Engineer: The site is a mostly helical surface where greasy side chains sit among charged ones. How does a binder cover the first kind without stranding the second away from water? The target is a muconolactone isomerase domain-containing protein from an Actinomycetes bacterium, and the binder is a nanobody, numbered sequentially rather than by an antibody scheme.

The target sequence: MLFHVDARIPEGVDITPLLADEVAAVAELRRIGFIEQLFRRPDGSGAYLIVESESEATAQDTLDALPFPRAGLMVMYVTAIERM

The starting nanobody: QVQLQESGGGLVQAGGSLRLSCAASGRTDDILRMGWFRQAPGTEREFVAAILVFADATYYADSVKGRFTISIDKAKNTVYLQMNSLKPEDTAVYYCAASDRLGDRRSFDYWGQGTQVTVSS

Predicted structure:
Amino acid sequence: MLFHVDARIPEGVDITPLLADEVAAVAELRRIGFIEQLFRRPDGSGAYLIVESESEATAQDTLDALPFPRAGLMVMYVTAIERM
Amino acid sequence: QVQLQESGGGLVQAGGSLRLSCAASGRTDDILRMGWFRQAPGTEREFVAAILVFADATYYADSVKGRFTISIDKAKNTVYLQMNSLKPEDTAVYYCAASDRLGDRRSFDYWGQGTQVTVSS
Repeated sequence: MLFHVDARIPEGVDITPLLADEVAAVAELRRIGFIEQLFRRPDGSGAYLIVESESEATAQDTLDALPFPRAGLMVMYVTAIERM
Repeated sequence: QVQLQESGGGLVQAGGSLRLSCAASGRTDDILRMGWFRQAPGTEREFVAAILVFADATYYADSVKGRFTISIDKAKNTVYLQMNSLKPEDTAVYYCAASDRLGDRRSFDYWGQGTQVTVSS
């Protein structure tokens, strides 16, 4: 199943301490095919992702384990989508 | 296929410590999650701890938080469970588990044979 993810970094949040960890974890999720596409907003406020997962629950659990969401630095909105 | 081998179980007095190890072999590069479960006689197998390898994210059952620590040595494909402040109610067979899929944190595909931990009063 495919999911759209709207990932937002709230204003005033300092991501620098976890940035290297986040980049590494995201790279692994891309390598295994969980993250199919990633679009970073140029202003640094977040990203849009297309992810593939068995279920919304699995997608949510996987995303919540990433360093930014796990530390409360990022809010993610997950929506089921389909290819047309 | 992934094979799992537990070690480090034994008899220990209440308040003591043990460290369990679980060595993974086979197709270990595909392992995404590892964890520990336990089962006492006459009870259901219960979740103890898990680690998501891609992010080093750790999860614990409430009954063991603050006493047990899960960790991994990725170079050795070995997960550990450091068990401190052991209580008689921690007596169980402890099972190592692994998954090569992203999924429910408590659902695993590969299992070890188990190692006995006995905590005496």

Analyst: Every structure and outcome here is computed, and none is confirmed by experiment. At the start, the binder's Leu32 in CDR1 rests on target Ile32. In CDR2, Phe54 lies against target Glu28, Leu29 and Thr62, while Ala55 and Ala57 meet target Arg70. In CDR3, Arg101 forms a salt bridge with target Glu54, and Leu102 contacts target Ile32, Phe34 and Thr62.

Engineer: Tell me plainly whether Asp104Gly, in CDR3, helps or harms predicted binding.

Analyst: It harms it. The aspartate only grazes target Thr58, yet with glycine there is no reliable pose. So faint a contact explains little, though glycine may make the loop too flexible. The starting design stays the current lead.

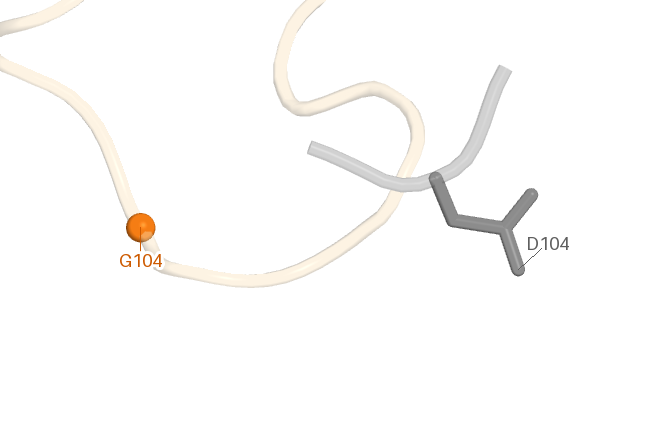
Asp104Gly laid onto the earlier pose, with the old side chain gray and the new residue orange; target residues, blue in these close-ups, are too distant to appear. Dashes in these pictures mark polar contacts in a single prediction; a bond that most other predictions lack is treated as absent in the text.

Engineer: Is predicted binding better after Leu52Tyr, in CDR2, or not?

Analyst: Better, yes, by a wide margin. Leucine hardly reaches target Ala65, whereas tyrosine settles against it. The binder's Phe54 also gains target Ala65 and Leu66, although its Leu102 lets go of target Ile32. The broad ring probably fills space over the small alanine and helps seat CDR2. This becomes the current lead.

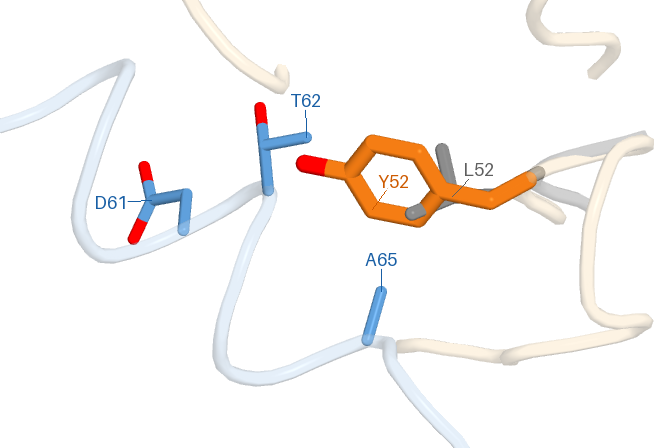
Leu52Tyr with target Asp61, Thr62 and Ala65.

Engineer: With Tyr52 in place, would Asp104Gly be a gain or a loss?

Analyst: A predicted loss. Here the aspartate brushes target Glu54 and Thr58, and glycine keeps only the light touch on Thr58. Removing an acid near a glutamate might seem attractive, but the mutation fares worse in both backgrounds, which suggests a role in shaping the loop. Asp104 stays.

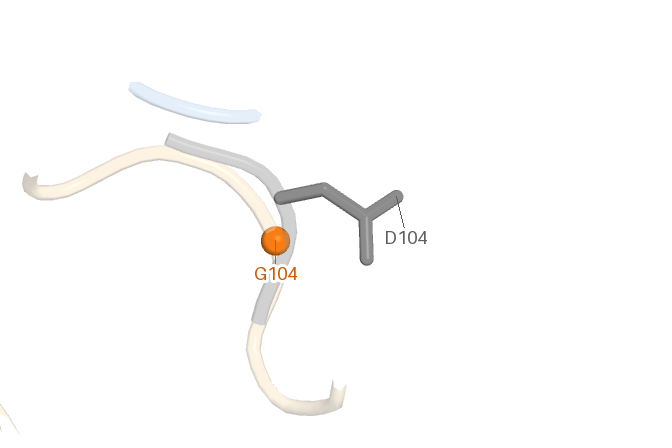
Asp104Gly, with no target residue near enough to draw.

Engineer: Does Tyr52His help or hurt?

Analyst: It hurts badly in the prediction. Tyrosine's contact with target Ala65 gives way to a complex that cannot be placed with confidence. Histidine is aromatic too, but smaller and more polar. Taken with the leucine result, that suggests the position needs a broad, largely nonpolar face. Tyr52 is retained.

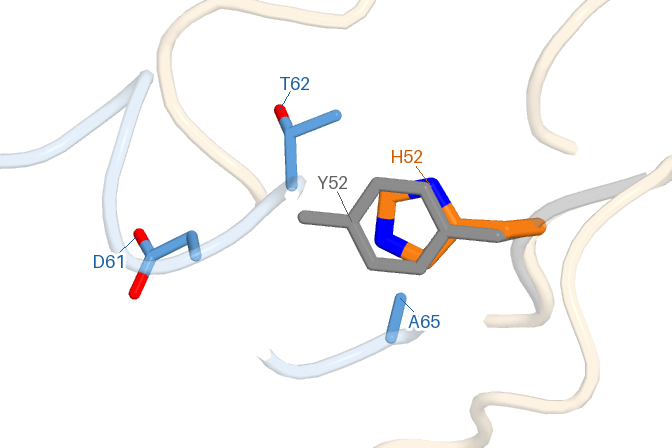
Tyr52His laid onto the earlier pose, with target Asp61, Thr62 and Ala65.

Engineer: Plainly, does Arg106Glu in CDR3 help or harm?

Analyst: Neither, really: predicted binding is about the same. Neither side chain makes a lasting contact with the target, which is presumably why even a charge reversal is tolerated. The current lead keeps its arginine.

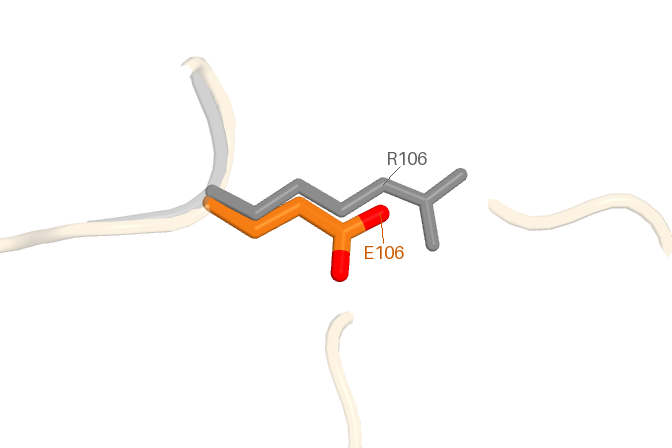
Arg106Glu, with no target residue in range.

Engineer: Is binding expected to be better after Gly103Gln, also in CDR3?

Analyst: No, it's much worse. Glycine's backbone hydrogen-bonds to target Glu54 and Thr58, while glutamine merely skims them. Having no side chain lets glycine approach closely and adopt backbone angles that other residues find costly. Either property could be what permits those bonds, and Gly103 stays.

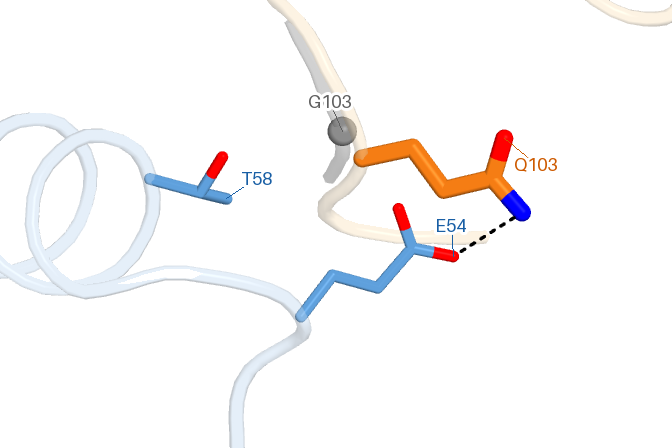
Gly103Gln with target Glu54 and Thr58.

Engineer: Would Phe54Tyr, in CDR2, be a gain or a loss?

Analyst: A large predicted loss. In the current lead, this phenylalanine nestles among target Ala25, Glu28, Leu29, Thr62, Ala65 and Leu66. With tyrosine, no dependable pose emerges. The only addition is a hydroxyl, which probably crowds this mostly nonpolar pocket or gives up water without finding a partner. The mutation is dropped.

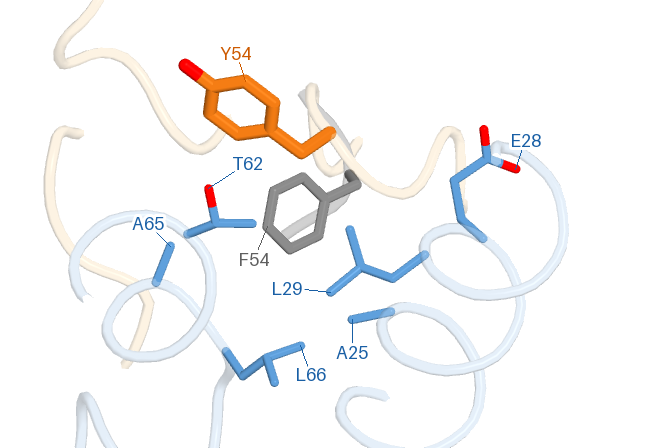
Phe54Tyr with target Ala25, Glu28, Leu29, Thr62, Ala65 and Leu66.

Engineer: Does Gly103Arg help or hurt?

Analyst: It hurts modelled binding severely. Arginine could in principle pair with target Glu54, but the pose becomes uncertain, with no clear replacement for glycine's backbone bonds to Glu54 and Thr58. Since glutamine also fares badly, the likely trouble is fitting a side chain here, whether charged or neutral. Glycine remains.

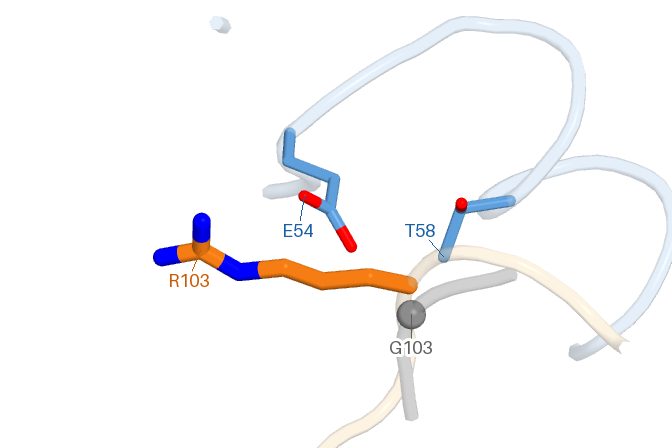
Gly103Arg laid onto the earlier pose, with target Glu54 and Thr58.

Engineer: Tell me whether Phe54Lys helps or harms.

Analyst: It harms predicted binding greatly, and leaves no convincing pose. Target Glu28 offers an opposite charge, but the phenylalanine also covers Leu29, Leu66 and the nearby alanines. A thin, flexible lysine probably cannot replace that surface, and burying its charge would be expensive. The current lead is unchanged.

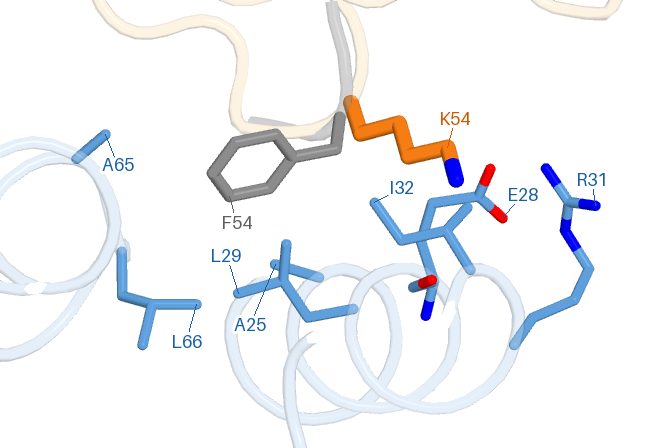
Phe54Lys laid onto the earlier pose, with target residues including Glu28, Leu29 and Leu66.

Engineer: Is binding better after Leu32Asp, in CDR1, or not?

Analyst: Not better; it's predicted to be far worse. The binder's leucine makes a hydrophobic contact with target Ile32, and the aspartate design has no trustworthy pose. A short carboxylate prefers water and has little to offer an isoleucine, so this small contact may matter considerably. Leu32 is kept.

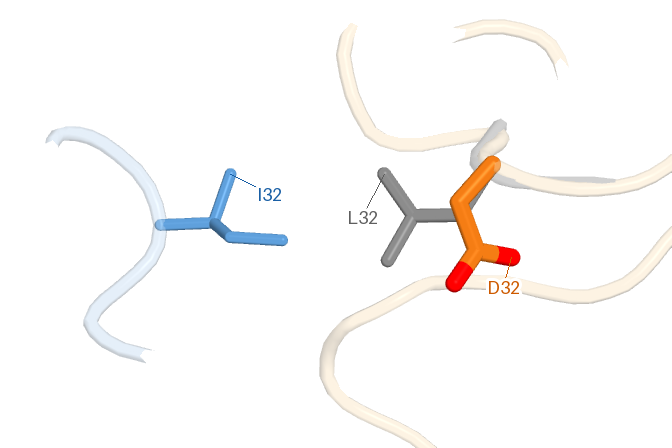
Leu32Asp laid onto the earlier pose, with target Ile32.

Engineer: Would Thr58Pro, in the binder's CDR2, be a gain or a loss?

Analyst: A predicted gain. The threonine has no consistent contact with the target, and proline just reaches target Arg70. That seems too little to explain the result. Proline restricts the backbone, so it may steady the stretch carrying the binder's Ala55 and Ala57 against that arginine. The design with Tyr52 and Pro58 is now the current lead.

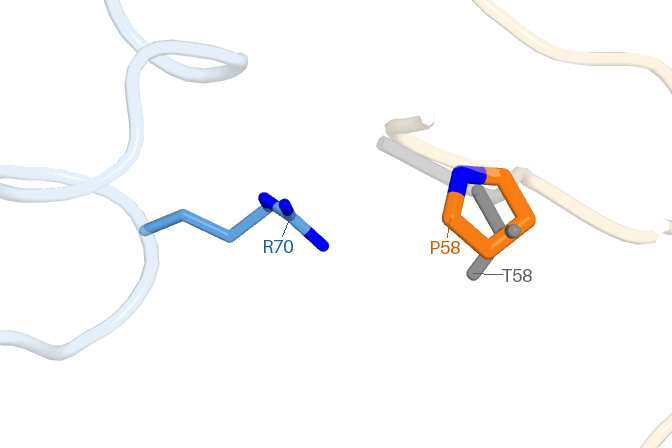
Binder mutation Thr58Pro with target Arg70.

Engineer: Does Phe54Tyr help or hurt now that Pro58 is present?

Analyst: It hurts, and the predicted drop is again large. Phenylalanine occupies the same pocket around target Leu29 and Leu66, and tyrosine again yields no credible pose. The repeat supports the idea that the pocket itself disfavors the hydroxyl. Phe54 stays.

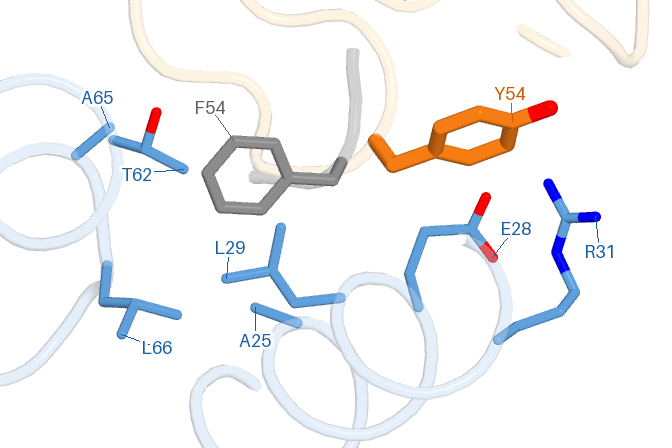
Phe54Tyr laid onto the earlier pose, with target residues including Ala25, Leu29, Ala65 and Leu66.

Engineer: Put plainly, does Leu102Met in CDR3 help or harm?

Analyst: It harms expected binding. Leucine sits against target Phe34 and Thr62. Methionine keeps Thr62 but trades Phe34 for target Ile32. Both side chains are hydrophobic, so shape is the likelier issue: branched leucine may fit against the ring better than a longer, more mobile chain. Leucine remains in the current lead.

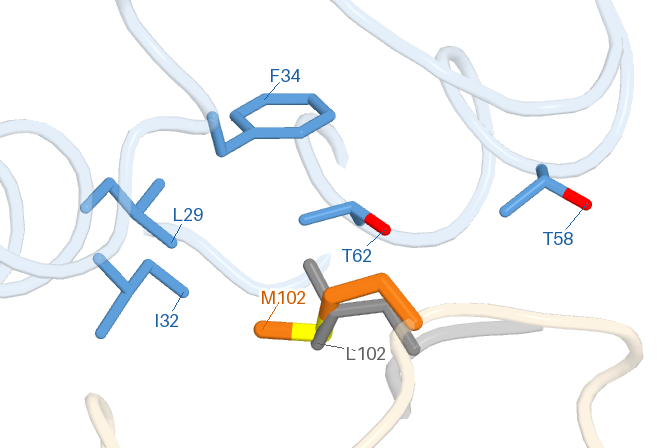
Leu102Met with target Leu29, Ile32, Phe34, Thr58 and Thr62.

Engineer: Is predicted binding better after Leu102Trp?

Analyst: No, it's far worse, and the binder adopts a different pose. Tryptophan leaves target Phe34 and Thr62 to lie on Ala25, Glu28, Leu29, Ala65 and Pro67, with a hydrogen bond to the Ala65 backbone. That sounds impressive, but much of this is the patch the binder's Phe54 fills in the current lead. The indole is probably too bulky for leucine's spot, and richer contacts for one residue need not make a better interface. Leu102 stays.

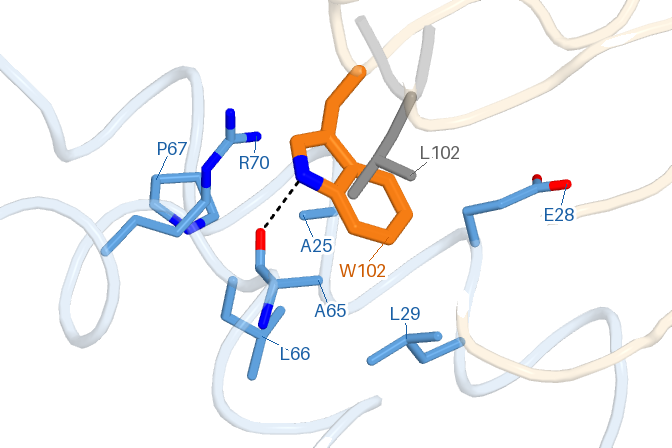
Leu102Trp with the old binder laid onto the new pose, showing target residues including Ala25, Leu29, Ala65 and Pro67.

Engineer: Would Asp29Thr, in the binder's CDR1, be a gain or a loss?

Analyst: A heavy loss, as modelled. Aspartate only brushes target Arg31, and threonine holds no stable contact. Attraction between the opposite charges, or support for the loop's shape, could be involved, but the contacts do not account for so large an effect. Asp29 is retained.

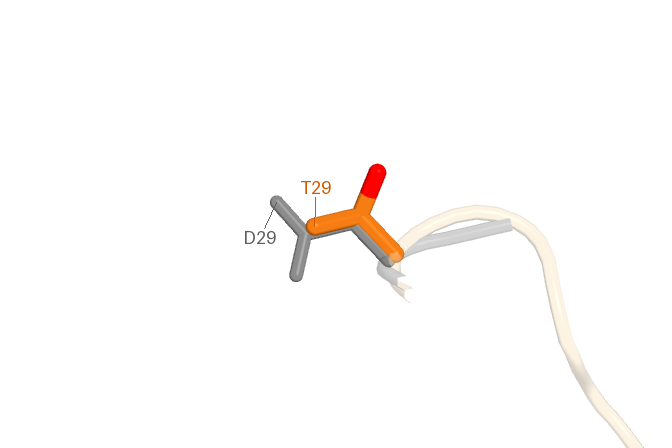
Asp29Thr with the old binder laid onto the new pose and no target residue close enough to show.

Engineer: Does Asp56Gln, in CDR2, help or hurt?

Analyst: It hurts predicted binding sharply. Aspartate lies at the fringe of target Arg70, and with glutamine the binder finds no settled placement. Again a faint contact leaves the cause open. The mutation removes a negative charge near an arginine, and may also disturb the turn that presents the binder's Phe54. It is not carried forward.

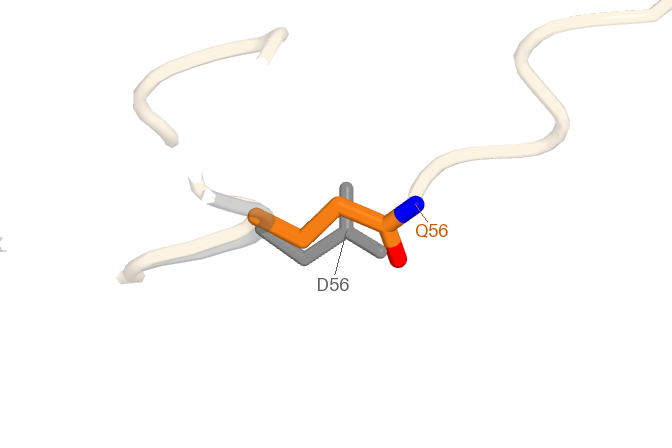
Asp56Gln laid onto the earlier pose, with no target residue near enough to appear.

Engineer: Which design comes out best overall?

Analyst: The one carrying Leu52Tyr and Thr58Pro. It is predicted to bind far better than the start, and its modelled interface is a confident one.

Its sequence: QVQLQESGGGLVQAGGSLRLSCAASGRTDDILRMGWFRQAPGTEREFVAAIYVFADAPYYADSVKGRFTISIDKAKNTVYLQMNSLKPEDTAVYYCAASDRLGDRRSFDYWGQGTQVTVSS

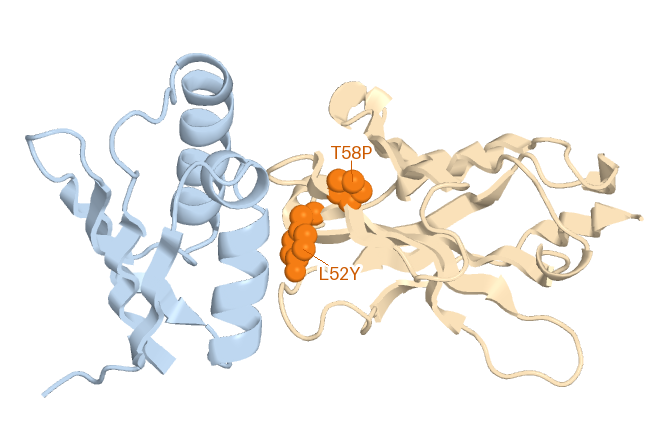
The whole final complex, with the target pale blue, the binder pale orange and the side chains that differ from the start as orange spheres.

Engineer: So what does this target want from a binder?

Analyst: The predictions favor well-fitted hydrophobic side chains. The binder's Phe54 supplies a plain aromatic ring to the pocket around target Leu29 and Leu66, with Tyr52 laying a broad ring on target Ala65. Leucines suit binder positions 32, against target Ile32, and 102, against target Phe34 and Thr62. Around these, the binder's Ala55 hydrogen-bonds through its backbone to target Arg70, its Ala57 contacts Ala65 and Arg70, and its Arg105 rests on target Asp61.

The predictions also favor proline at binder position 58, glycine at 103, and keeping the aspartates at 29, 56 and 104 despite their faint contacts. They argue against a hydroxyl or a charge at 54, histidine at 52, an acid at 32, a longer or bulkier residue at 102, and a side chain at 103, even one whose charge complements the target.